# Ranking minibinder variants against an EthD family reductase

The target is a bacterial EthD family reductase.

Target sequence: MIRVLTLYPSKEGSKFNFDYYINKHMKLVRDRLGDSLLKDEVDQGLGTIEPGTPAPFQVVCHMWFNSMDEMRESMGTHGPELVADIPNYTDIVPVSQVSEISVS

Starting binder sequence: MRETMASLRRRLGGPKAIALILMLLLFAVLSDNISKEDVDLAERVAKALKEEGKGAPNQATIDALADAVLAIVEAKRAQ

Folding the sequences together gives this model.
Amino acid sequence: MIRVLTLYPSKEGSKFNFDYYINKHMKLVRDRLGDSLLKDEVDQGLGTIEPGTPAPFQVVCHMWFNSMDEMRESMGTHGPELVADIPNYTDIVPVSQVSEISVS
Amino acid sequence: MRETMASLRRRLGGPKAIALILMLLLFAVLSDNISKEDVDLAERVAKALKEEGKGAPNQATIDALADAVLAIVEAKRAQ
Repeated sequence: MIRVLTLYPSKEGSKFNFDYYINKHMKLVRDRLGDSLLKDEVDQGLGTIEPGTPAPFQVVCHMWFNSMDEMRESMGTHGPELVADIPNYTDIVPVSQVSEISVS
Repeated sequence: MRETMASLRRRLGGPKAIALILMLLLFAVLSDNISKEDVDLAERVAKALKEEGKGAPNQATIDALADAVLAIVEAKRAQ
């Protein structure tokens, strides 16, 4: 099972429209990726383990796929449209990480 | 694909737009169903954006994304 993280770095002066992200962008994601997207979760950063330290990422999206091949085909087909929606909610360039889930 | 890239340039500052366009291209070249024309376009744009991104604050990110796109393009053509 594969997890894709989309991480939005905390940056002074950046904007992130969370209502649009949850209600429009993530709806678009689910509608386009369809059955290939097993699950999605969105986190808002609260901080680090060290008190008073701002979260390195203000928003994190988690997406689950059955396999690398299913993820690549689905994101290859729909990813360009999903990337094109980013300016509608943020000026942040996200960081992406693809991981194999070893323990769940 | 060309219209989407132009939109990203209009909506974002130069170095940020370059990074997002390369991210869009990276996803596009991952598809087995990408057309030959779009593979060729992705290669040309990735090379041009790597050059345009020289000296940018996010040059390391631009270089990594462009190199990933070009490596996938090369792999598809070797098939």

All structures and binding changes described here are computed predictions, not laboratory measurements.

## Mutant 1

In the starting binder, the first incumbent, Arg11 rests on target Pro87 and hydrogen-bonds to Asn88, while Leu24 lies against target Pro80 and Val83. Is the variant with arginine 11 to lysine and leucine 24 to tyrosine predicted to bind more strongly?

Result: Yes, it is predicted to bind more strongly, and both edits carry forward. Lys11 retains only target Pro87 and Tyr24 only Pro80, while binder Leu20 shifts from target Val93 to Val83. Aromatic rings often sit well on proline, which may help, but the edits' effects cannot be separated.

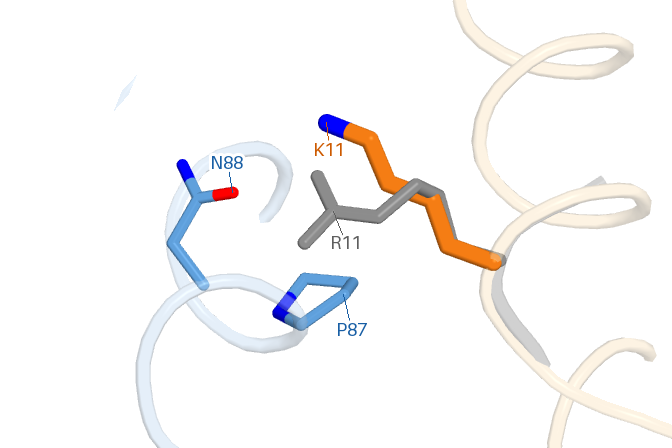
Arginine 11 to lysine, with the old side chain gray, the new one orange, and target Pro87 and Asn88 blue. The close-ups each come from a single predicted structure, whose polar contacts are dashed; the discussion ignores those that don't recur across predictions.

## Mutant 2

Binder Ala19 sits against target Val93, and binder Ser31 grazes target Gly76. What is the call on alanine 19 to tyrosine with serine 31 to aspartate: keep, cut, or indifferent?

Result: Cut; predicted binding worsens sharply. Tyr19 keeps target Val93 and hydrogen-bonds to the Pro94 backbone, but binder Met23 loses Pro94. The ring may crowd its neighbour, or aspartate may sit poorly near the target's acidic Glu73.

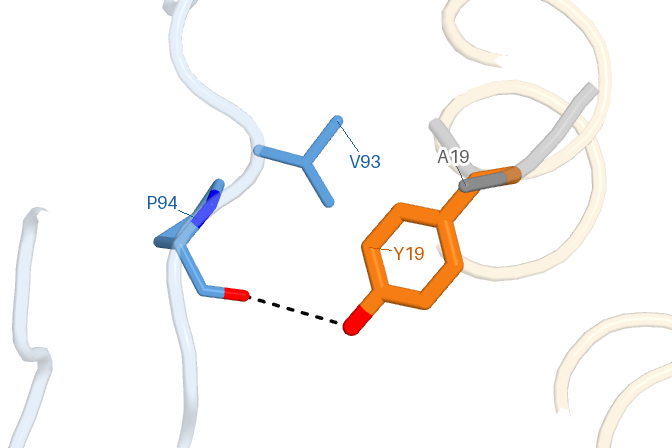
Alanine 19 to tyrosine, beside target Val93 and Pro94.

## Mutant 3

Binder Ser31 only brushes target Gly76, and binder Ile72 has no lasting target contact. How does serine 31 to asparagine with isoleucine 72 to glutamate look for binding?

Result: Promising: predicted binding improves, and this becomes the incumbent. Asn31 settles against target Gly76, and binder Glu72 forms a salt bridge with target Arg72. The closer fit, the charge pair or both could be responsible.

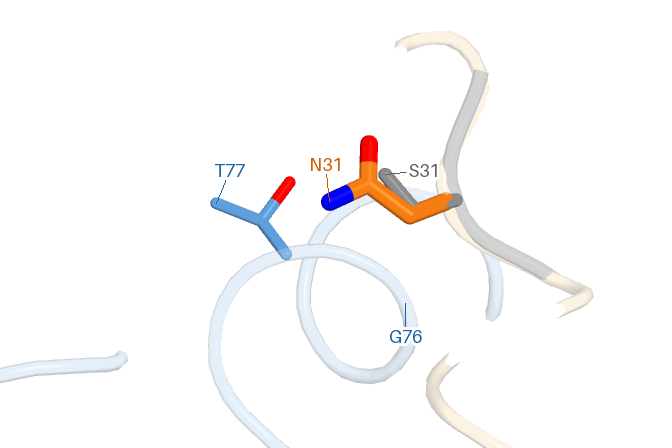
Serine 31 to asparagine, beside target Gly76 and Thr77.

## Mutant 4

Leu12, in a binder loop, touches target Pro87 and Asp91, and binder Tyr24 covers target Pro80. Is the variant with leucine 12 to tyrosine and tyrosine 24 to phenylalanine predicted to bind more strongly?

Result: No, it is predicted to bind far more weakly. Tyr12 adds a hydrogen bond to the target's Thr90 backbone, and Phe24 reaches Val83. However, binder Lys16 loses its salt bridge to target Asp91, and binder Leu20 trades target Val83 and Ile86 for Val93. The bulkier loop residue may disturb these neighbours, though the hydroxyl lost at position 24 could also matter.

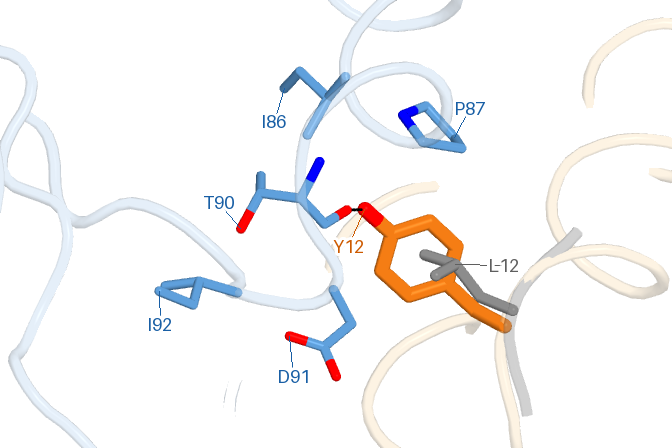
Leucine 12 to tyrosine, among target Pro87, Thr90 and Asp91.

## Mutant 5

Met23, on binder helix 2, nestles against target Val83 and Pro94. What is the call on methionine 23 to lysine: keep, cut, or indifferent?

Result: Cut; computed binding worsens greatly. The binder can no longer be placed reliably, so its contacts are unknown. Burying a charge between nonpolar side chains is the likely cost.

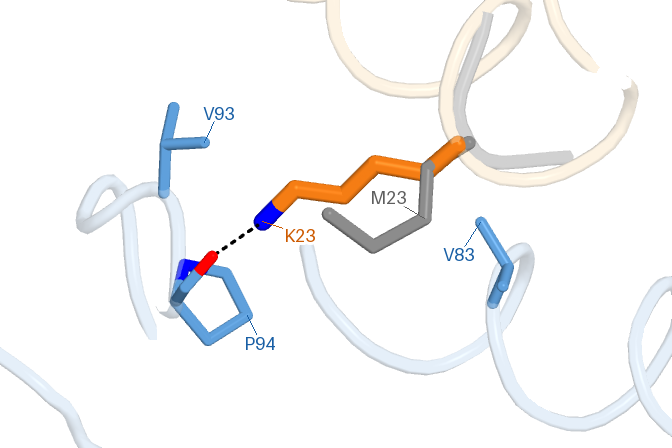
Methionine 23 to lysine, with target Val83, Val93 and Pro94.

## Mutant 6

Binder Lys16 makes a salt bridge with target Asp91, leans on Val93 and lies near the target's like-charged Lys11. Binder Leu30 skims target Arg72 and Gly76. How does lysine 16 to tryptophan with leucine 30 to glutamine look for binding?

Result: Poor; predicted binding deteriorates severely, and no dependable arrangement emerges. Tryptophan cannot supply the charge that pairs with target Asp91, a plausible cause, although Gln30 may contribute.

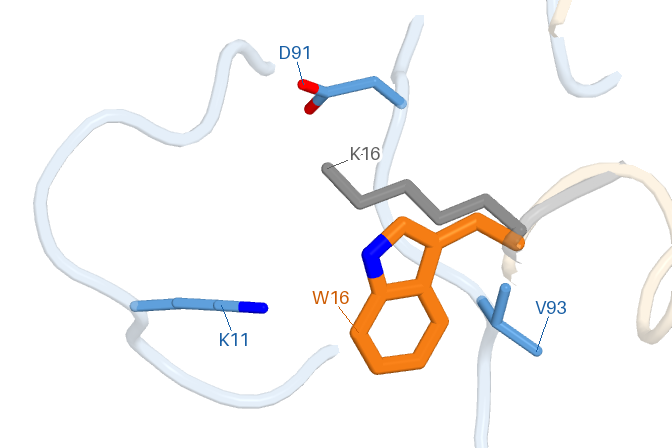
Lysine 16 to tryptophan, laid onto the incumbent's pose, with target Lys11, Asp91 and Val93.

## Mutant 7

Binder Met23 lays a flexible chain against target Val83 and Pro94. Is the methionine 23 to phenylalanine variant predicted to bind more strongly?

Result: No, it is expected to bind much more weakly. Phe23 keeps both partners and adds target Ile86 and Ser96, while binder Lys16 loses target Val93. These contacts hardly explain so large a drop; perhaps a rigid ring fits less comfortably than methionine.

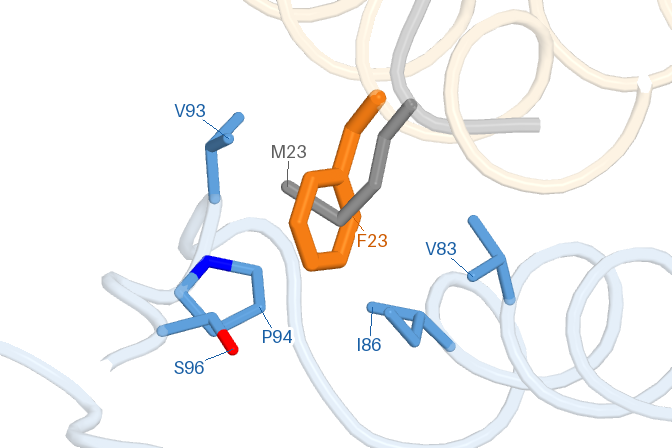
Methionine 23 to phenylalanine, among target Val83, Ile86, Pro94 and Ser96.

## Mutant 8

Binder Ala19 meets target Val93, and binder Leu20 covers target Val83, Ile86 and Pro87. What is the call on alanine 19 to isoleucine with leucine 20 to glycine: keep, cut, or indifferent?

Result: Cut; modelled binding is far worse, and the binder's placement is uncertain. Glycine removes a hydrophobic side chain and probably loosens helix 2, while isoleucine may be too large for position 19.

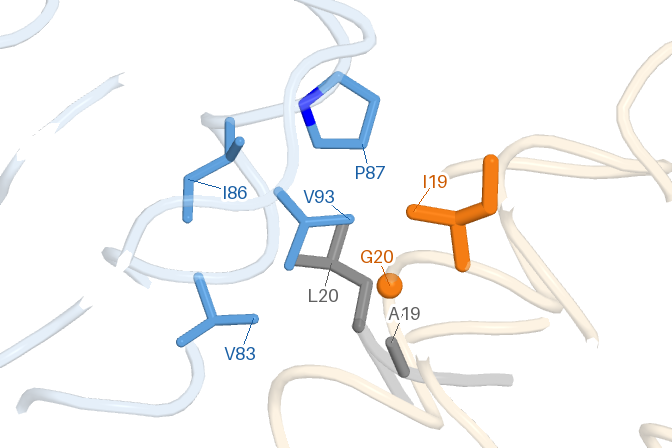
Leucine 20 to glycine and alanine 19 to isoleucine, with target Val83, Ile86, Pro87 and Val93.

## Mutant 9

Binder Phe27 spreads over target Met75, Gly79, Pro80 and Val83, and binder Glu72 pairs with target Arg72. How does phenylalanine 27 to leucine with glutamate 72 to phenylalanine look for binding?

Result: Poor; predicted binding falls steeply. Leu27 reaches only target Gly79 and Pro80, and Phe72 finds no stable partner. Reduced coverage of the target's helical surface and the missing salt bridge are both plausible causes.

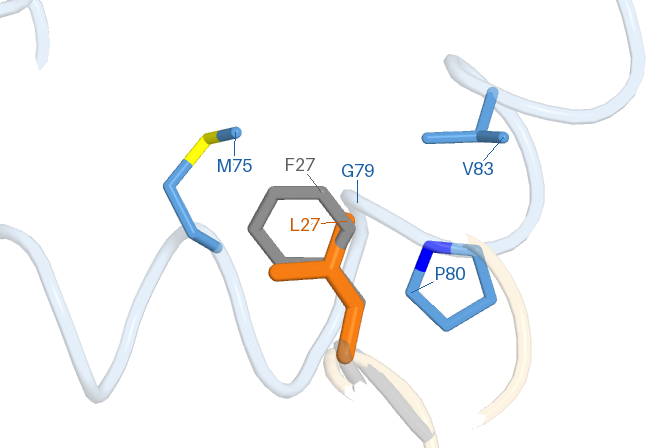
Phenylalanine 27 to leucine, with target Met75, Gly79, Pro80 and Val83.

## Mutant 10

Thr61, on binder helix 4, makes no consistent contact with the target. Is the threonine 61 to glutamate variant predicted to bind more strongly?

Result: Yes, stronger binding is predicted, and the edit joins the incumbent. Glu61 only grazes target Val93 and Pro94, so the contacts do not explain the gain. Glutamate suits helices better than threonine and may steady the binder.

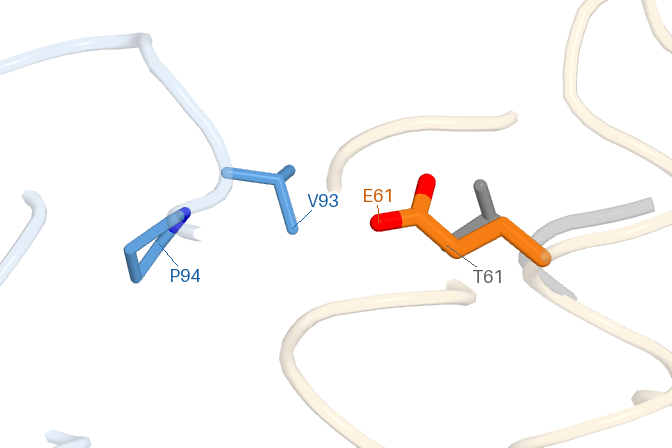
Threonine 61 to glutamate, near target Val93 and Pro94.

## Mutant 11

Binder Leu30 lightly touches target Arg72 and Gly76, and binder Asn31 rests on that glycine. What is the call on leucine 30 to alanine with asparagine 31 to leucine: keep, cut, or indifferent?

Result: Cut; predicted binding worsens greatly, leaving no trustworthy picture of the contacts. Shrinking the end of helix 2 while making the adjoining loop nonpolar may unsettle this edge of the interface.

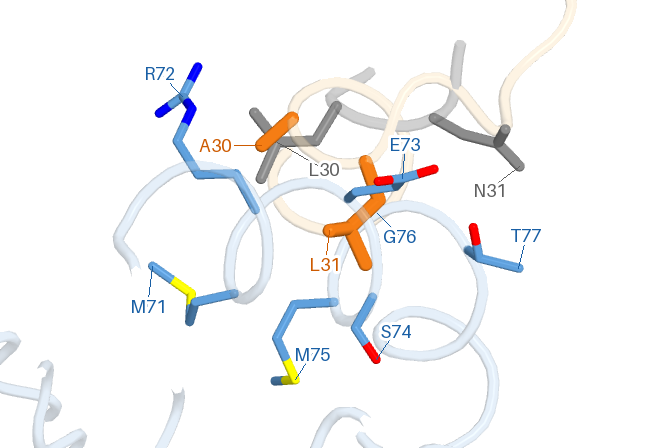
Asparagine 31 to leucine and leucine 30 to alanine, laid onto the incumbent's pose, along target Met71 to Thr77.

## Mutant 12

Leu8, on binder helix 1, lies against target Pro87, and binder Ala19 against target Val93. How does leucine 8 to tyrosine with alanine 19 to leucine look for binding?

Result: Poor; computed binding deteriorates sharply, and the complex has no reliable geometry. Tyrosine, isoleucine and leucine at position 19 all accompany large losses, suggesting limited room, but each comes with another edit.

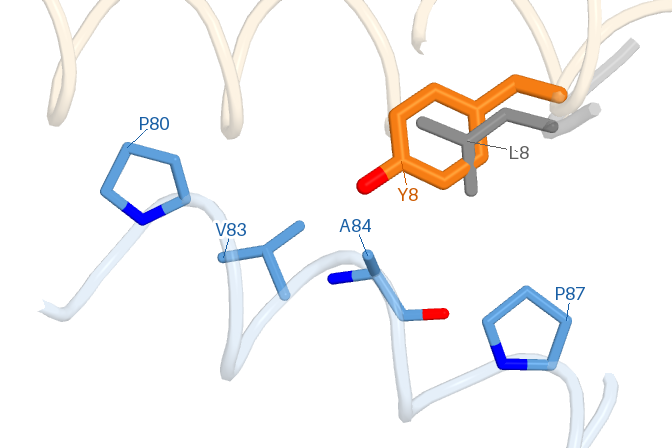
Leucine 8 to tyrosine, with target Pro80, Val83, Ala84 and Pro87.

## Mutant 13

Binder Leu20 occupies the nonpolar patch formed by target Val83, Ile86 and Pro87. Is the leucine 20 to phenylalanine variant predicted to bind more strongly?

Result: No, far weaker binding is predicted. Phe20 keeps target Ile86 but leaves Val83 and Pro87 for Asp91, Ile92 and Val93. Binder Lys16 and Ala19 lose that last valine, while binder Met23 and Glu61 gain it. The ring seems too large for leucine's place and apparently rearranges the surrounding packing.

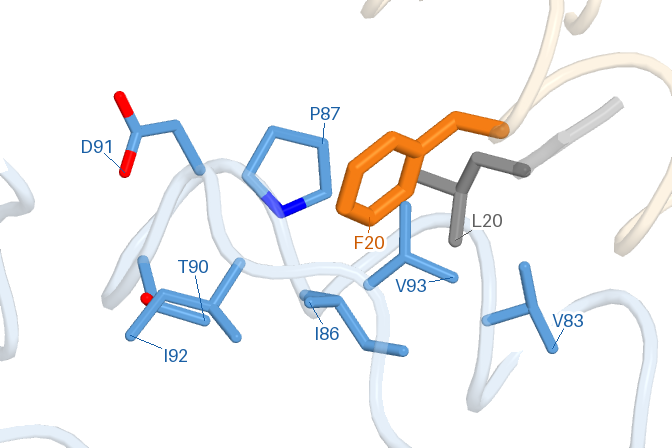
Leucine 20 to phenylalanine, among target Val83, Ile86, Pro87 and Thr90 to Val93.

## Mutant 14

Neither Leu26 nor Asp32 of the incumbent holds a regular target contact. What is the call on leucine 26 to tyrosine with aspartate 32 to lysine: keep, cut, or indifferent?

Result: Keep; predicted binding improves, and both edits carry forward. Tyr26 hydrogen-bonds to target Arg72, and Lys32 forms a salt bridge with target Glu73. Binder Met23 and Leu30 also settle onto target Val93 and Arg72, respectively. In the starting binder, Asp32 sits near the like charge of Glu73, so reversing it plausibly helps, though neither edit is tested alone.

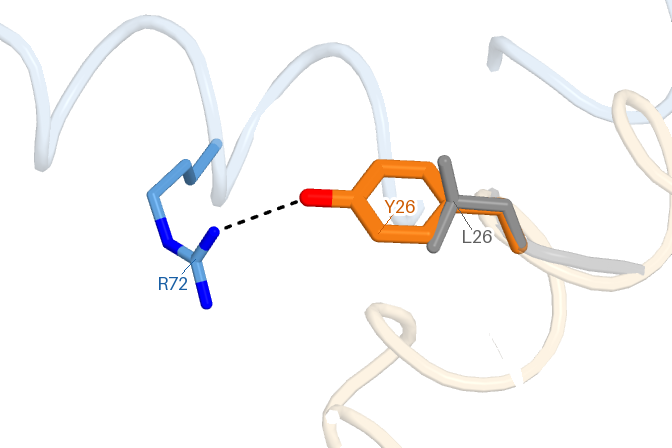
Leucine 26 to tyrosine, beside target Arg72.

## Mutant 15

Binder Tyr24 now covers target Pro80 and Val83, and binder Leu30 lies along target Arg72 and Gly76. How does tyrosine 24 to glutamate with leucine 30 to glutamate look for binding?

Result: Poor; modelled binding deteriorates greatly. Glu24 touches the same partners, and Glu30 gains a salt bridge with target Arg72. However, binder Tyr26 loses its hydrogen bond to that arginine, and binder Leu20 loses target Val83. The new bridge may merely displace an existing bond, while a charge against proline and valine is probably costly.

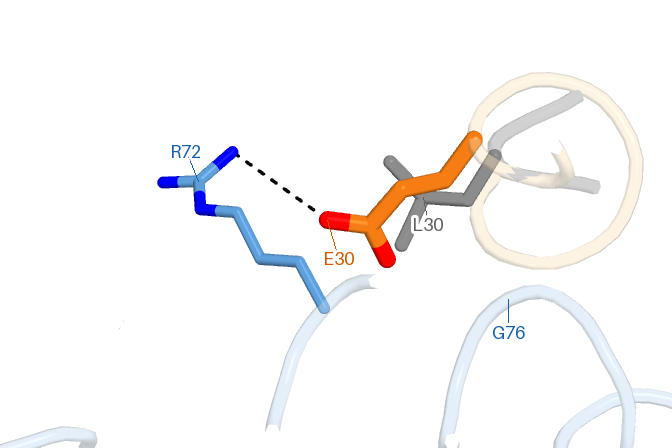
Leucine 30 to glutamate, beside target Arg72 and Gly76.

## Mutant 16

Binder Glu61 skims target Val93 and Pro94, and binder Ala71 has no firm target contact. Is the variant with glutamate 61 to glutamine and alanine 71 to arginine predicted to bind more strongly?

Result: No, predicted binding is comparable, and the incumbent stays. Gln61 hydrogen-bonds to the target's Pro94 backbone, and Arg71 finds no partner. Position 61 appears not to need a negative charge.

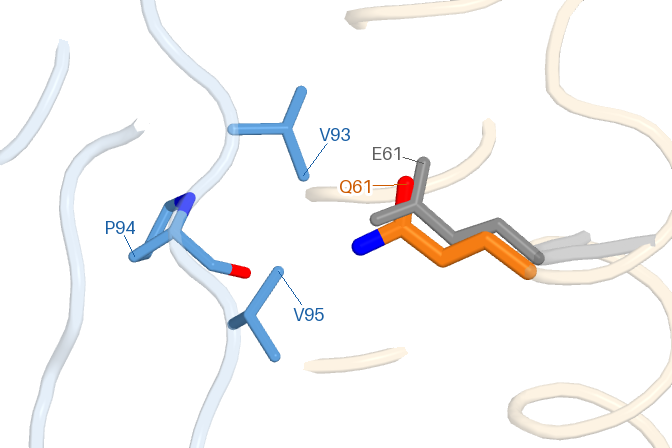
Glutamate 61 to glutamine, near target Val93, Pro94 and Val95.

## Mutant 17

Binder Lys16 pairs with target Asp91 and leans on Val93, while binder Glu61 just reaches target Val93 and Pro94. What is the call on lysine 16 to arginine with glutamate 61 to glutamine: keep, cut, or indifferent?

Result: Indifferent; computed binding is flat, and neither edit is retained. Arg16 preserves lysine's contacts and adds packing and a backbone hydrogen bond at target Asp91, while Gln61 remains peripheral. Either positive side chain seems adequate at position 16.

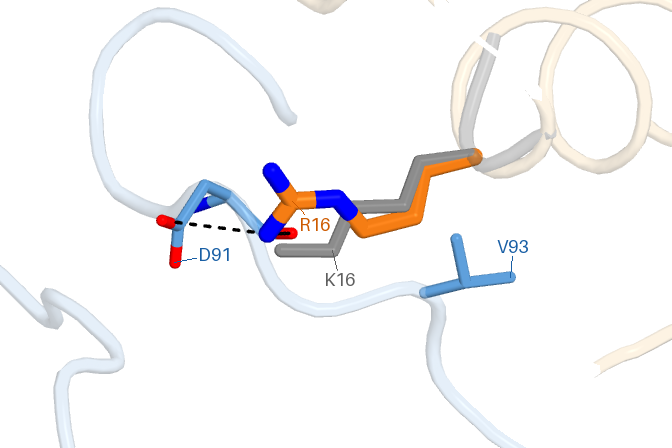
Lysine 16 to arginine, beside target Asp91 and Val93.

## Mutant 18

Binder Tyr26 hydrogen-bonds to target Arg72, and binder Asn31 sits on target Gly76. How does tyrosine 26 to aspartate with asparagine 31 to glutamine look for binding?

Result: Poor; predicted binding drops sharply. Asp26 does not engage target Arg72, and binder Leu30 loses it too. Gln31 moves to target Pro80 and hydrogen-bonds to the Thr77 backbone. Aspartate may be too short despite its complementary charge, and glutamine too long for asparagine's place.

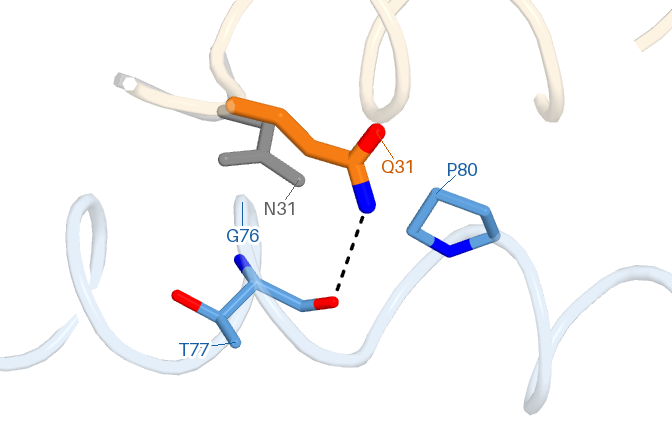
Asparagine 31 to glutamine, with target Gly76, Thr77 and Pro80.

## Mutant 19

Binder Tyr24 lies over target Pro80 and Val83, and binder Glu72 makes a salt bridge with target Arg72. Is the variant with tyrosine 24 to lysine and glutamate 72 to glutamine predicted to bind more strongly?

Result: No, it is expected to bind far more weakly. Lys24 keeps only target Pro80, Gln72 reduces the salt bridge to a hydrogen bond, and binder Met23 loses target Val93. Losing the ring, the charge pair or both could explain the drop.

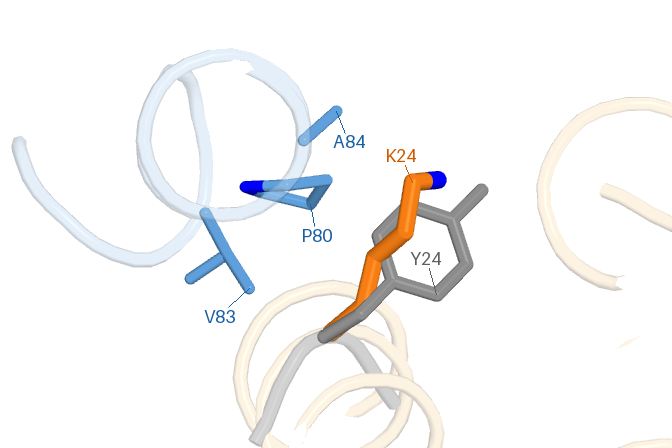
Tyrosine 24 to lysine, with target Pro80, Val83 and Ala84.

## Which design ranks highest?

Mutant 14 is the overall best, with predicted binding far better than the start. It carries arginine 11 to lysine, leucine 24 to tyrosine, leucine 26 to tyrosine, serine 31 to asparagine, aspartate 32 to lysine, threonine 61 to glutamate and isoleucine 72 to glutamate.

Final binder sequence: MRETMASLRRKLGGPKAIALILMYLYFAVLNKNISKEDVDLAERVAKALKEEGKGAPNQAEIDALADAVLAEVEAKRAQ

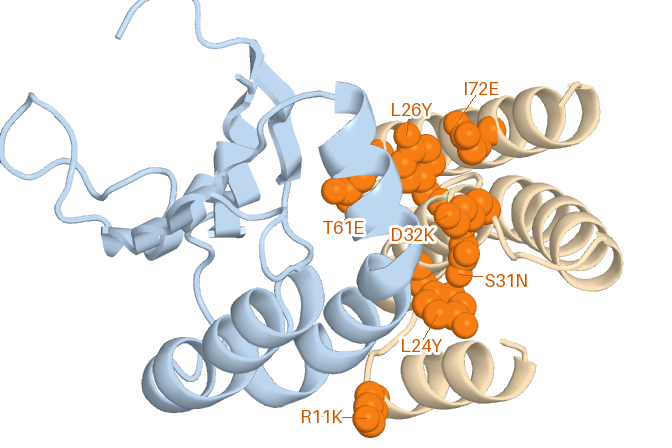
The final complex, with the target pale blue, the binder pale orange, and side chains that differ from the start as orange spheres.

## What does this target want from a binder?

The predictions favor a closely fitted nonpolar face on binder helix 2, set against target Pro80, Val83, Ile86, Pro87, Val93 and Pro94. Single edits support leucine at binder position 20 and flexible methionine at 23. Paired edits suggest, less firmly, a small residue at 19, tyrosine at 24, phenylalanine at 27, and leucines at 8, 12 and 30.

Around that face, they favor complementary charges: lysine or arginine at binder position 16 for target Asp91, lysine at 32 for target Glu73, and glutamate at 72 for target Arg72. Binder Tyr26 and Asn31 complete the rim, and glutamate or glutamine appears to serve at 61.

They disfavor phenylalanine at binder positions 20 and 23, lysine at 23, and probably charge at 24 or bulk at 19. An added hydrogen bond or salt bridge is no assurance of better predicted binding when established contacts are lost nearby.